# Nanobody variants against a rhodanese-related sulfurtransferase

The target is a rhodanese-related sulfurtransferase from Acidobacteriaceae, possibly one domain of it: MPMPNTDHLEWLETWYQEQCNGEWEHSHGVHLDTLDESGWQLTINLTGTSAEHIAPRKLAFDSPAGDWITCTLAGGRFEGSGDPRKLEQIIGVFRRWVDAPAASRP

The starting nanobody, numbered sequentially along its chain: QVQLVESGGGLVQPGGSLRLSCAASGFTDDDYIMIWVRQAPGKGPEWIAYIFIDGSTYRDDSTKGRFTISRDNAKNTLYLQMTSLKPEDTALYYCARAGDYLRSLDYRGPGTQVTVSS

Folding the sequences together gives this model.
Amino acid sequence: MPMPNTDHLEWLETWYQEQCNGEWEHSHGVHLDTLDESGWQLTINLTGTSAEHIAPRKLAFDSPAGDWITCTLAGGRFEGSGDPRKLEQIIGVFRRWVDAPAASRP
Amino acid sequence: QVQLVESGGGLVQPGGSLRLSCAASGFTDDDYIMIWVRQAPGKGPEWIAYIFIDGSTYRDDSTKGRFTISRDNAKNTLYLQMTSLKPEDTALYYCARAGDYLRSLDYRGPGTQVTVSS
């Protein structure tokens, strides 16, 4: 059984390098912040990248134990937020959506 | 049609082990966060383990590491491996899929009963 590749940060570094074209990377293509109430926010500008036309998608999860993550891909942007232990998971959601885009809906 | 169907429950002695299965159809299970939930009589539902789309897992502290969630993508099937079972683990166990909103579970199965008793 193949093991999943869990080095999502390394994947993002490679993806970022692949999108660099002398223009996109100068307009804050990837932005990572911390949240006021603790946690992470990752925003990726998809306009001008290989992911620009991926179909819209969203995911939201909030457990009673306080694990939470919220991600959207729409309008030429990826926006992901999560609790302090979810930074790698946010990157992993972006990776999954880029690697396996949503199928058309009937 | 989205369906979730659990199996593998039954009567087991304290200290025993069971492997529960949740067969998913109508969707690809590694596109979603999947959850095992249990509910004992007179108690509210307990979220006991969940698996993220990249395969990473979380387990609730109340099971003290005795329960492990996993997924077989080729069979579109979610598992719960339970070990060192105790009478307080007696409950209906069901799998669920996280929805598009916080705290939402948009589909769940009918569940499989686990009874731990001498």

Every structure and every effect on binding described here comes from computation, with nothing measured by experiment.

1. What happens when the nanobody takes Y50V in CDR2? Binding is predicted to weaken greatly. Tyr50 lies against the target's Phe61, Ser63 and Asp67 and hydrogen-bonds to the last two, whereas valine, short and without a hydroxyl, reaches only Phe61. The starting design remains the current lead.

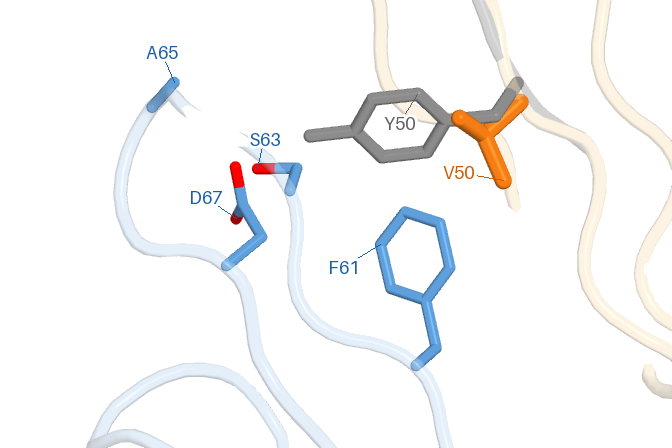
Y50V beside target Phe61, Ser63 and Asp67, with the old side chain gray, the new one orange and target residues blue. These views use one predicted model apiece and draw its polar contacts as dashes; the description keeps to bonds found in a majority of the models.

2. How does Y50K/D100N fare, changing CDR2 and CDR3 together? It is predicted to be very harmful. The binder gives up the Tyr50 ring and Asp100's negative charge beside the target's Lys58. The variant cannot be placed reliably on the target, and neither mutation can be blamed alone.

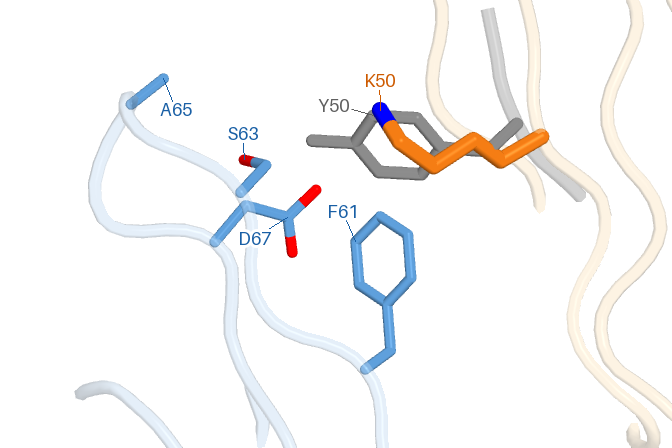
Y50K with target Phe61, Ser63 and Asp67.

3. Does removing one methyl group, through I33V in CDR1, matter? It is predicted to impair binding. Valine still meets the target's Leu59 and Phe61, and the binder's Phe52 even gains contact with target Ile69. The contacts do not explain the result, though isoleucine may fill the space better.

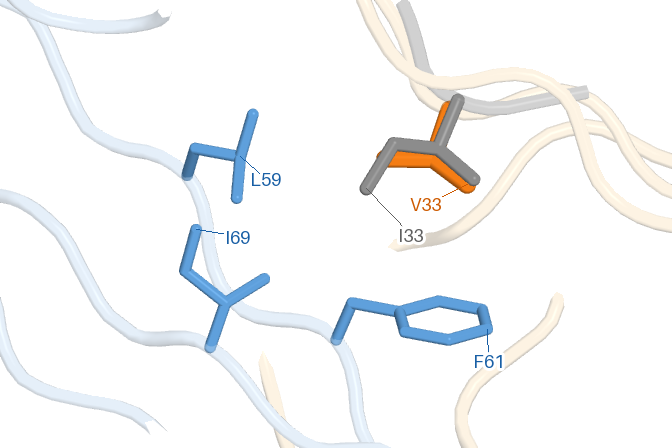
I33V with target Leu59, Phe61 and Ile69.

4. What about Y50G/Y58R, both in CDR2? This round is predicted to weaken binding sharply, and it yields no dependable complex. Glycine removes the Tyr50 side chain, while arginine replaces a ring resting on the target's Ala65 and Asp67. Either loss could contribute.

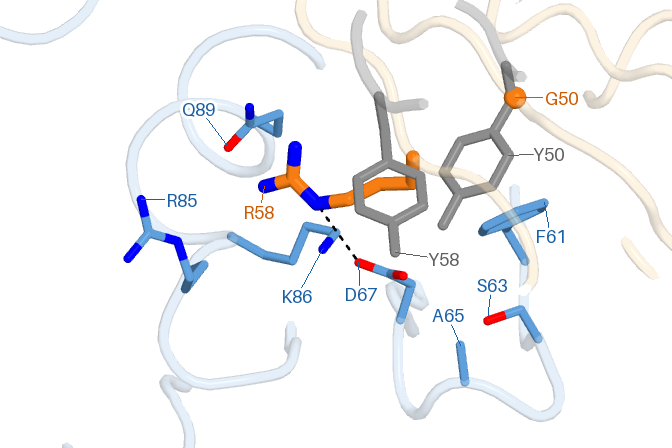
Y50G/Y58R with target Phe61, Ser63, Ala65, Asp67 and Lys86.

5. What does A98L do in CDR3? It is predicted to impair binding severely. Ala98 only grazes the target's Ala60 and Phe61, but light contact need not mean spare room. Leucine probably crowds the site, although the modelled complex is too uncertain to show how.

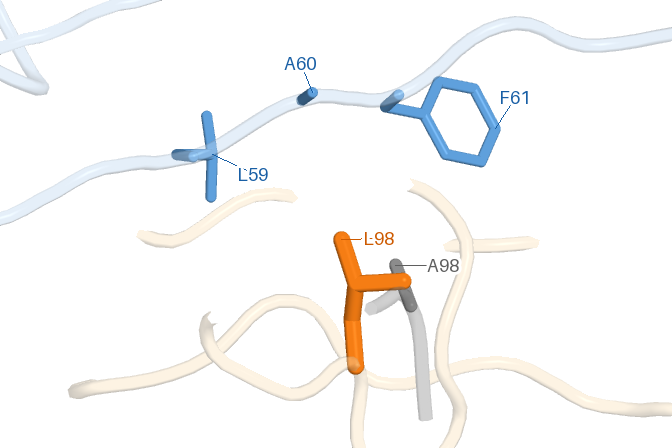
A98L with target Leu59, Ala60 and Phe61.

6. And G99W/R103L, in the same loop? The pair is predicted to be very harmful, leaving the binder's placement uncertain. Tryptophan adds bulk where Gly99 brushes the target's Ala60, and leucine cannot reproduce Arg103's salt bridge to target Asp62. Crowding, lost charge or both may be responsible.

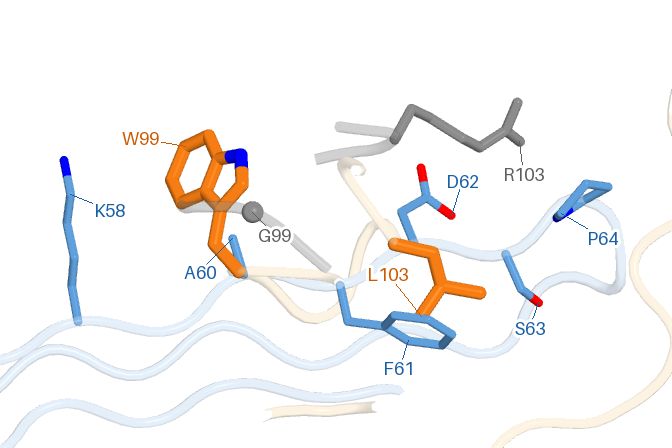
G99W/R103L laid onto the earlier design's pose, with target Lys58, Ala60 and Asp62.

7. What follows from Y50H, which offers a smaller polar ring? Predicted binding is much weaker. Histidine keeps contact with the target's Phe61 and a hydrogen bond to Asp67, but loses Ser63 and the close fit against Asp67. Tyrosine's full reach seems to matter.

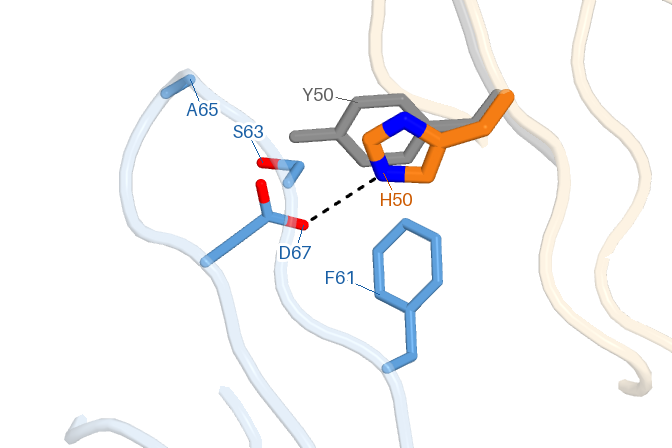
Y50H with target Phe61, Ser63 and Asp67.

8. Does moving a side-chain branch, with I53L in CDR2, change anything? It is predicted to strengthen binding, and the variant becomes the current lead. The side chain stays against the target's Arg96 and trades Val93 for Leu59, while the binder's Asp30 gains a backbone hydrogen bond with Arg96. Leucine's shape may settle better into this largely nonpolar patch.

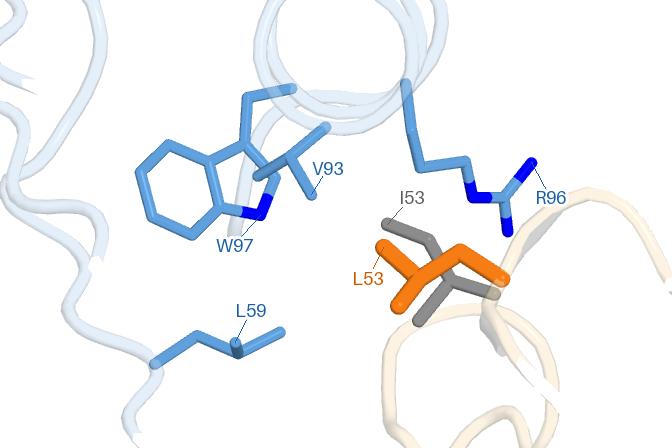
I53L with target Leu59, Val93 and Arg96.

9. What comes of D100E, a longer acid in CDR3? The mutation is predicted to be helpful and is carried forward. Both acids touch the target's Lys58, and the binder's Phe52 loses contact with target Phe61, so the contacts offer no clear explanation. Glutamate may bring its charge nearer the lysine's.

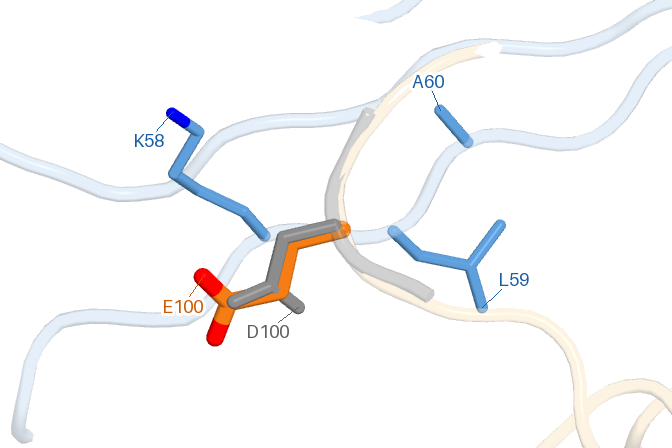
D100E with target Lys58, Leu59 and Ala60.

10. How does the current lead respond to L53F/L102S? Binding is predicted to weaken greatly. Phe53 still touches the target's Leu59 and Val93, both within Leu53's reach in the current lead. Ser102, however, merely skims Ala60, where leucine covered target Ala60, Phe61 and Asp62. Backbone hydrogen bonds from the binder's Gly99 and Arg103 to that strand also vanish, suggesting a loosened CDR3, though either mutation may contribute.

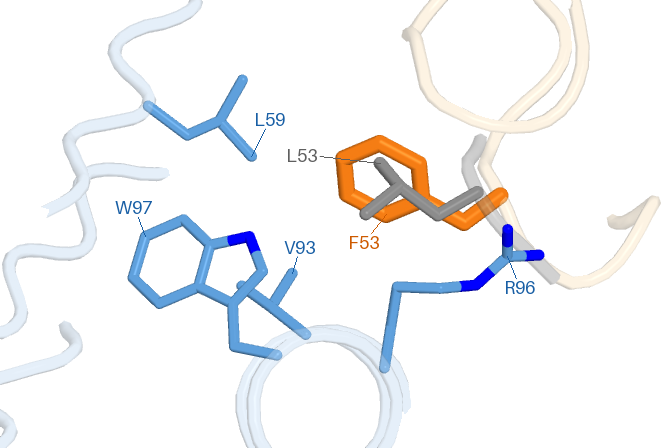
L53F with target Leu59, Val93 and Arg96.

11. What of S56H/L102V, in CDR2 and CDR3? The pair is predicted to be roughly neutral and is not kept. His56 loses serine's hydrogen bond to the target's Gln89, Val102 retains only target Asp62, and the binder's Arg103 loses its backbone hydrogen bond. New contacts from the binder's Phe52 and Tyr58, to target Phe61 and Asp67 respectively, may compensate.

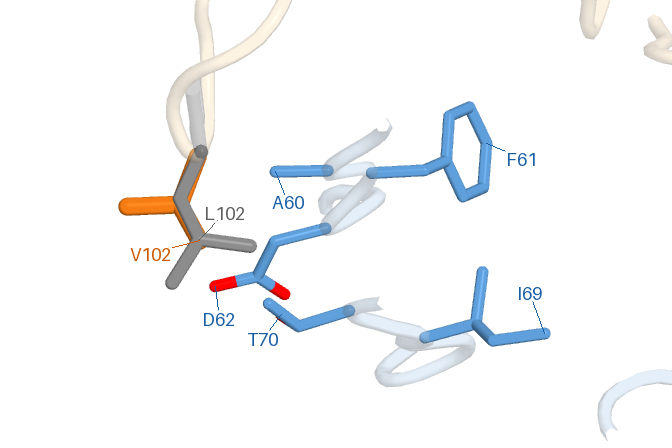
L102V with target Ala60, Phe61 and Asp62.

12. Where does S56T/A98S take the design? It is predicted to improve binding, and both mutations join the current lead. Thr56 preserves the hydrogen bond to the target's Gln89, while Ser98 lightly touches Leu59, Ala60 and Phe61 where alanine had come to rest on Phe61. The binder's Phe52 regains target Phe61, and its Ile33 loses Leu59. The fit may be subtly better, but neither mutation can take sole credit.

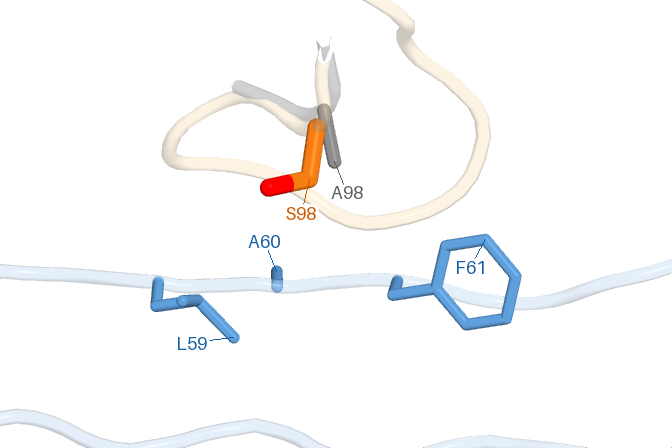
A98S with target Leu59, Ala60 and Phe61.

13. Suppose that position then takes S98M? This is predicted to be very harmful. Methionine presses on the target's Phe61 and the binder's Ile33 recovers Leu59, but its Ile35, Trp47 and Tyr50 lose packing against target Phe61, Asp62 and Asp67, respectively. As with leucine here, bulk seems to disturb the surrounding fit.

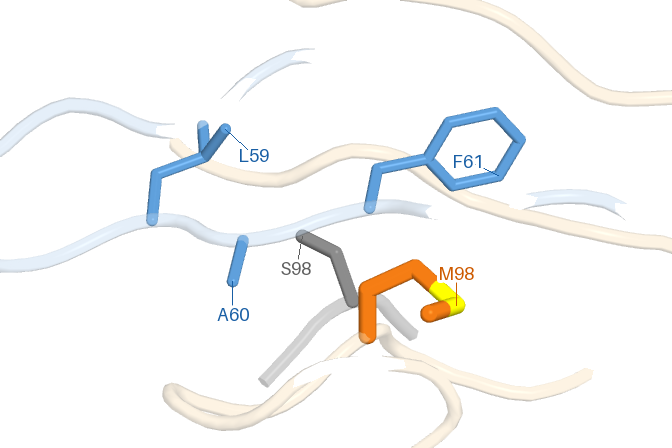
S98M with target Leu59, Ala60 and Phe61.

14. What does Y101V do in CDR3? It is predicted to be harmless but no better, so the current lead stands. Tyr101 only brushes the target's Lys58 and Ala60, and valine still grazes Ala60, so the ring apparently contributes little.

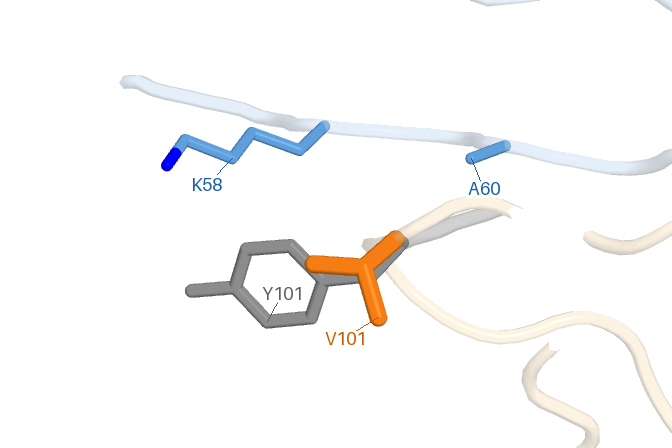
Y101V with target Lys58 and Ala60.

15. Does a positive charge there, from Y101K, make a difference? Predicted binding stays about the same, and tyrosine is retained. Lysine, like valine, makes only glancing contact with the target's Ala60, which suggests a tolerant position at the interface's edge.

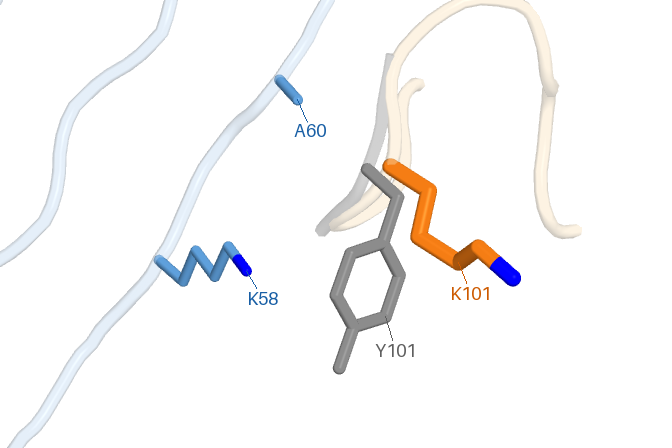
Y101K with target Lys58 and Ala60.

16. How does L53W fare? It is predicted to impair binding severely. Tryptophan keeps the target's Leu59 and reaches Gly92 and Val93, but leaves Arg96. The binder's Asp30 loses its backbone hydrogen bond to that arginine, and its Phe52 parts from target Phe61. The large ring probably displaces its neighbours.

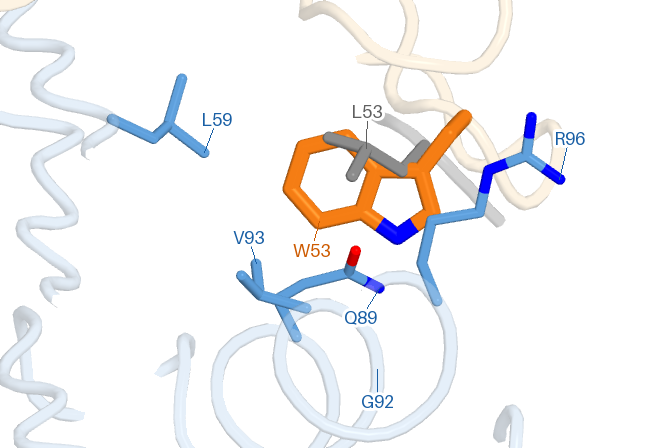
L53W with target Leu59, Gly92, Val93 and Arg96.

17. What happens with an amide, through Y50N? Binding is predicted to weaken greatly. Asparagine touches the target's Phe61 but makes neither of tyrosine's hydrogen bonds, presumably for lack of reach. The binder's Trp47, Phe52 and Asp54 also lose contacts, although its Ile33 regains target Leu59.

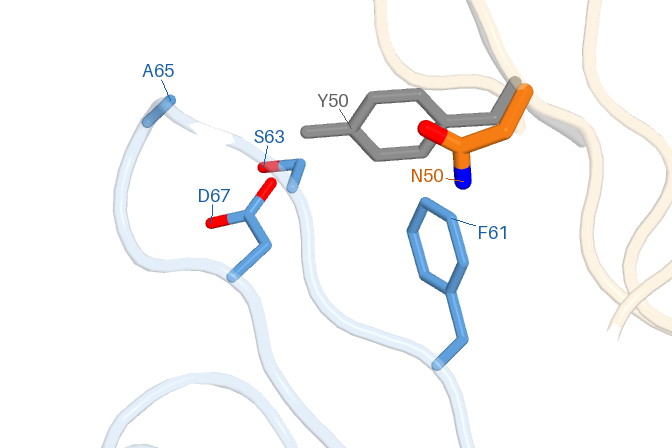
Y50N with target Phe61, Ser63 and Asp67.

The best design overall carries I53L/S56T/A98S/D100E, has a confidently modelled interface and is predicted to bind far better than the start: QVQLVESGGGLVQPGGSLRLSCAASGFTDDDYIMIWVRQAPGKGPEWIAYIFLDGTTYRDDSTKGRFTISRDNAKNTLYLQMTSLKPEDTALYYCARSGEYLRSLDYRGPGTQVTVSS

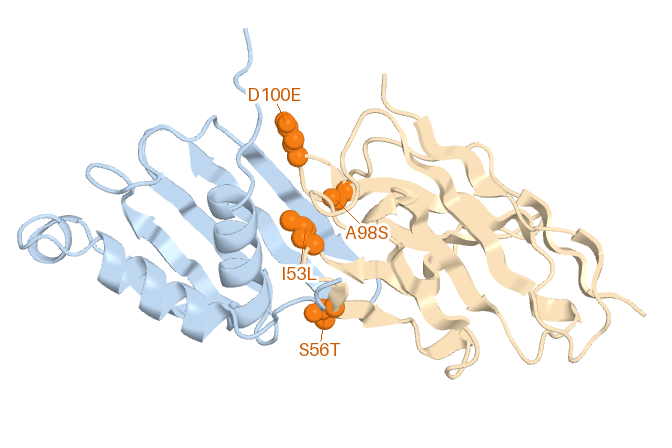
The final complex, with the target pale blue, the binder pale orange and the I53L/S56T/A98S/D100E side chains as orange spheres.

What, then, does this target want from a binder? The predictions favor a nonpolar cradle around its Phe61, built from the binder's Ile33, Ile35, Trp47, Tyr50, Phe52 and Leu102. Tyrosine at 50 is the clearest preference, combining a ring with hydrogen bonds to the target's Ser63 and Asp67. Isoleucine is favored over valine at 33, and leucine over isoleucine or tryptophan at 53.

Around that core, the models favor glutamate at binder position 100, beside target Lys58, and the pairing of Thr56, bonded to target Gln89, with a small Ser98. They also retain salt bridges from the binder's Asp30 and Asp31 to the target's Arg96, and from Asp31 to Arg57, though neither acid is varied here. The binder's Gly99 and Arg103 hold the target's strand at Ala60 and Asp62 through backbone hydrogen bonds, while position 101 tolerates quite different side chains.

The predictions argue against replacing Tyr50, enlarging position 98 to leucine or methionine, or putting tryptophan at 53. On the weaker evidence of paired mutations, they also discourage bulk at 99, phenylalanine at 53 and serine at 102.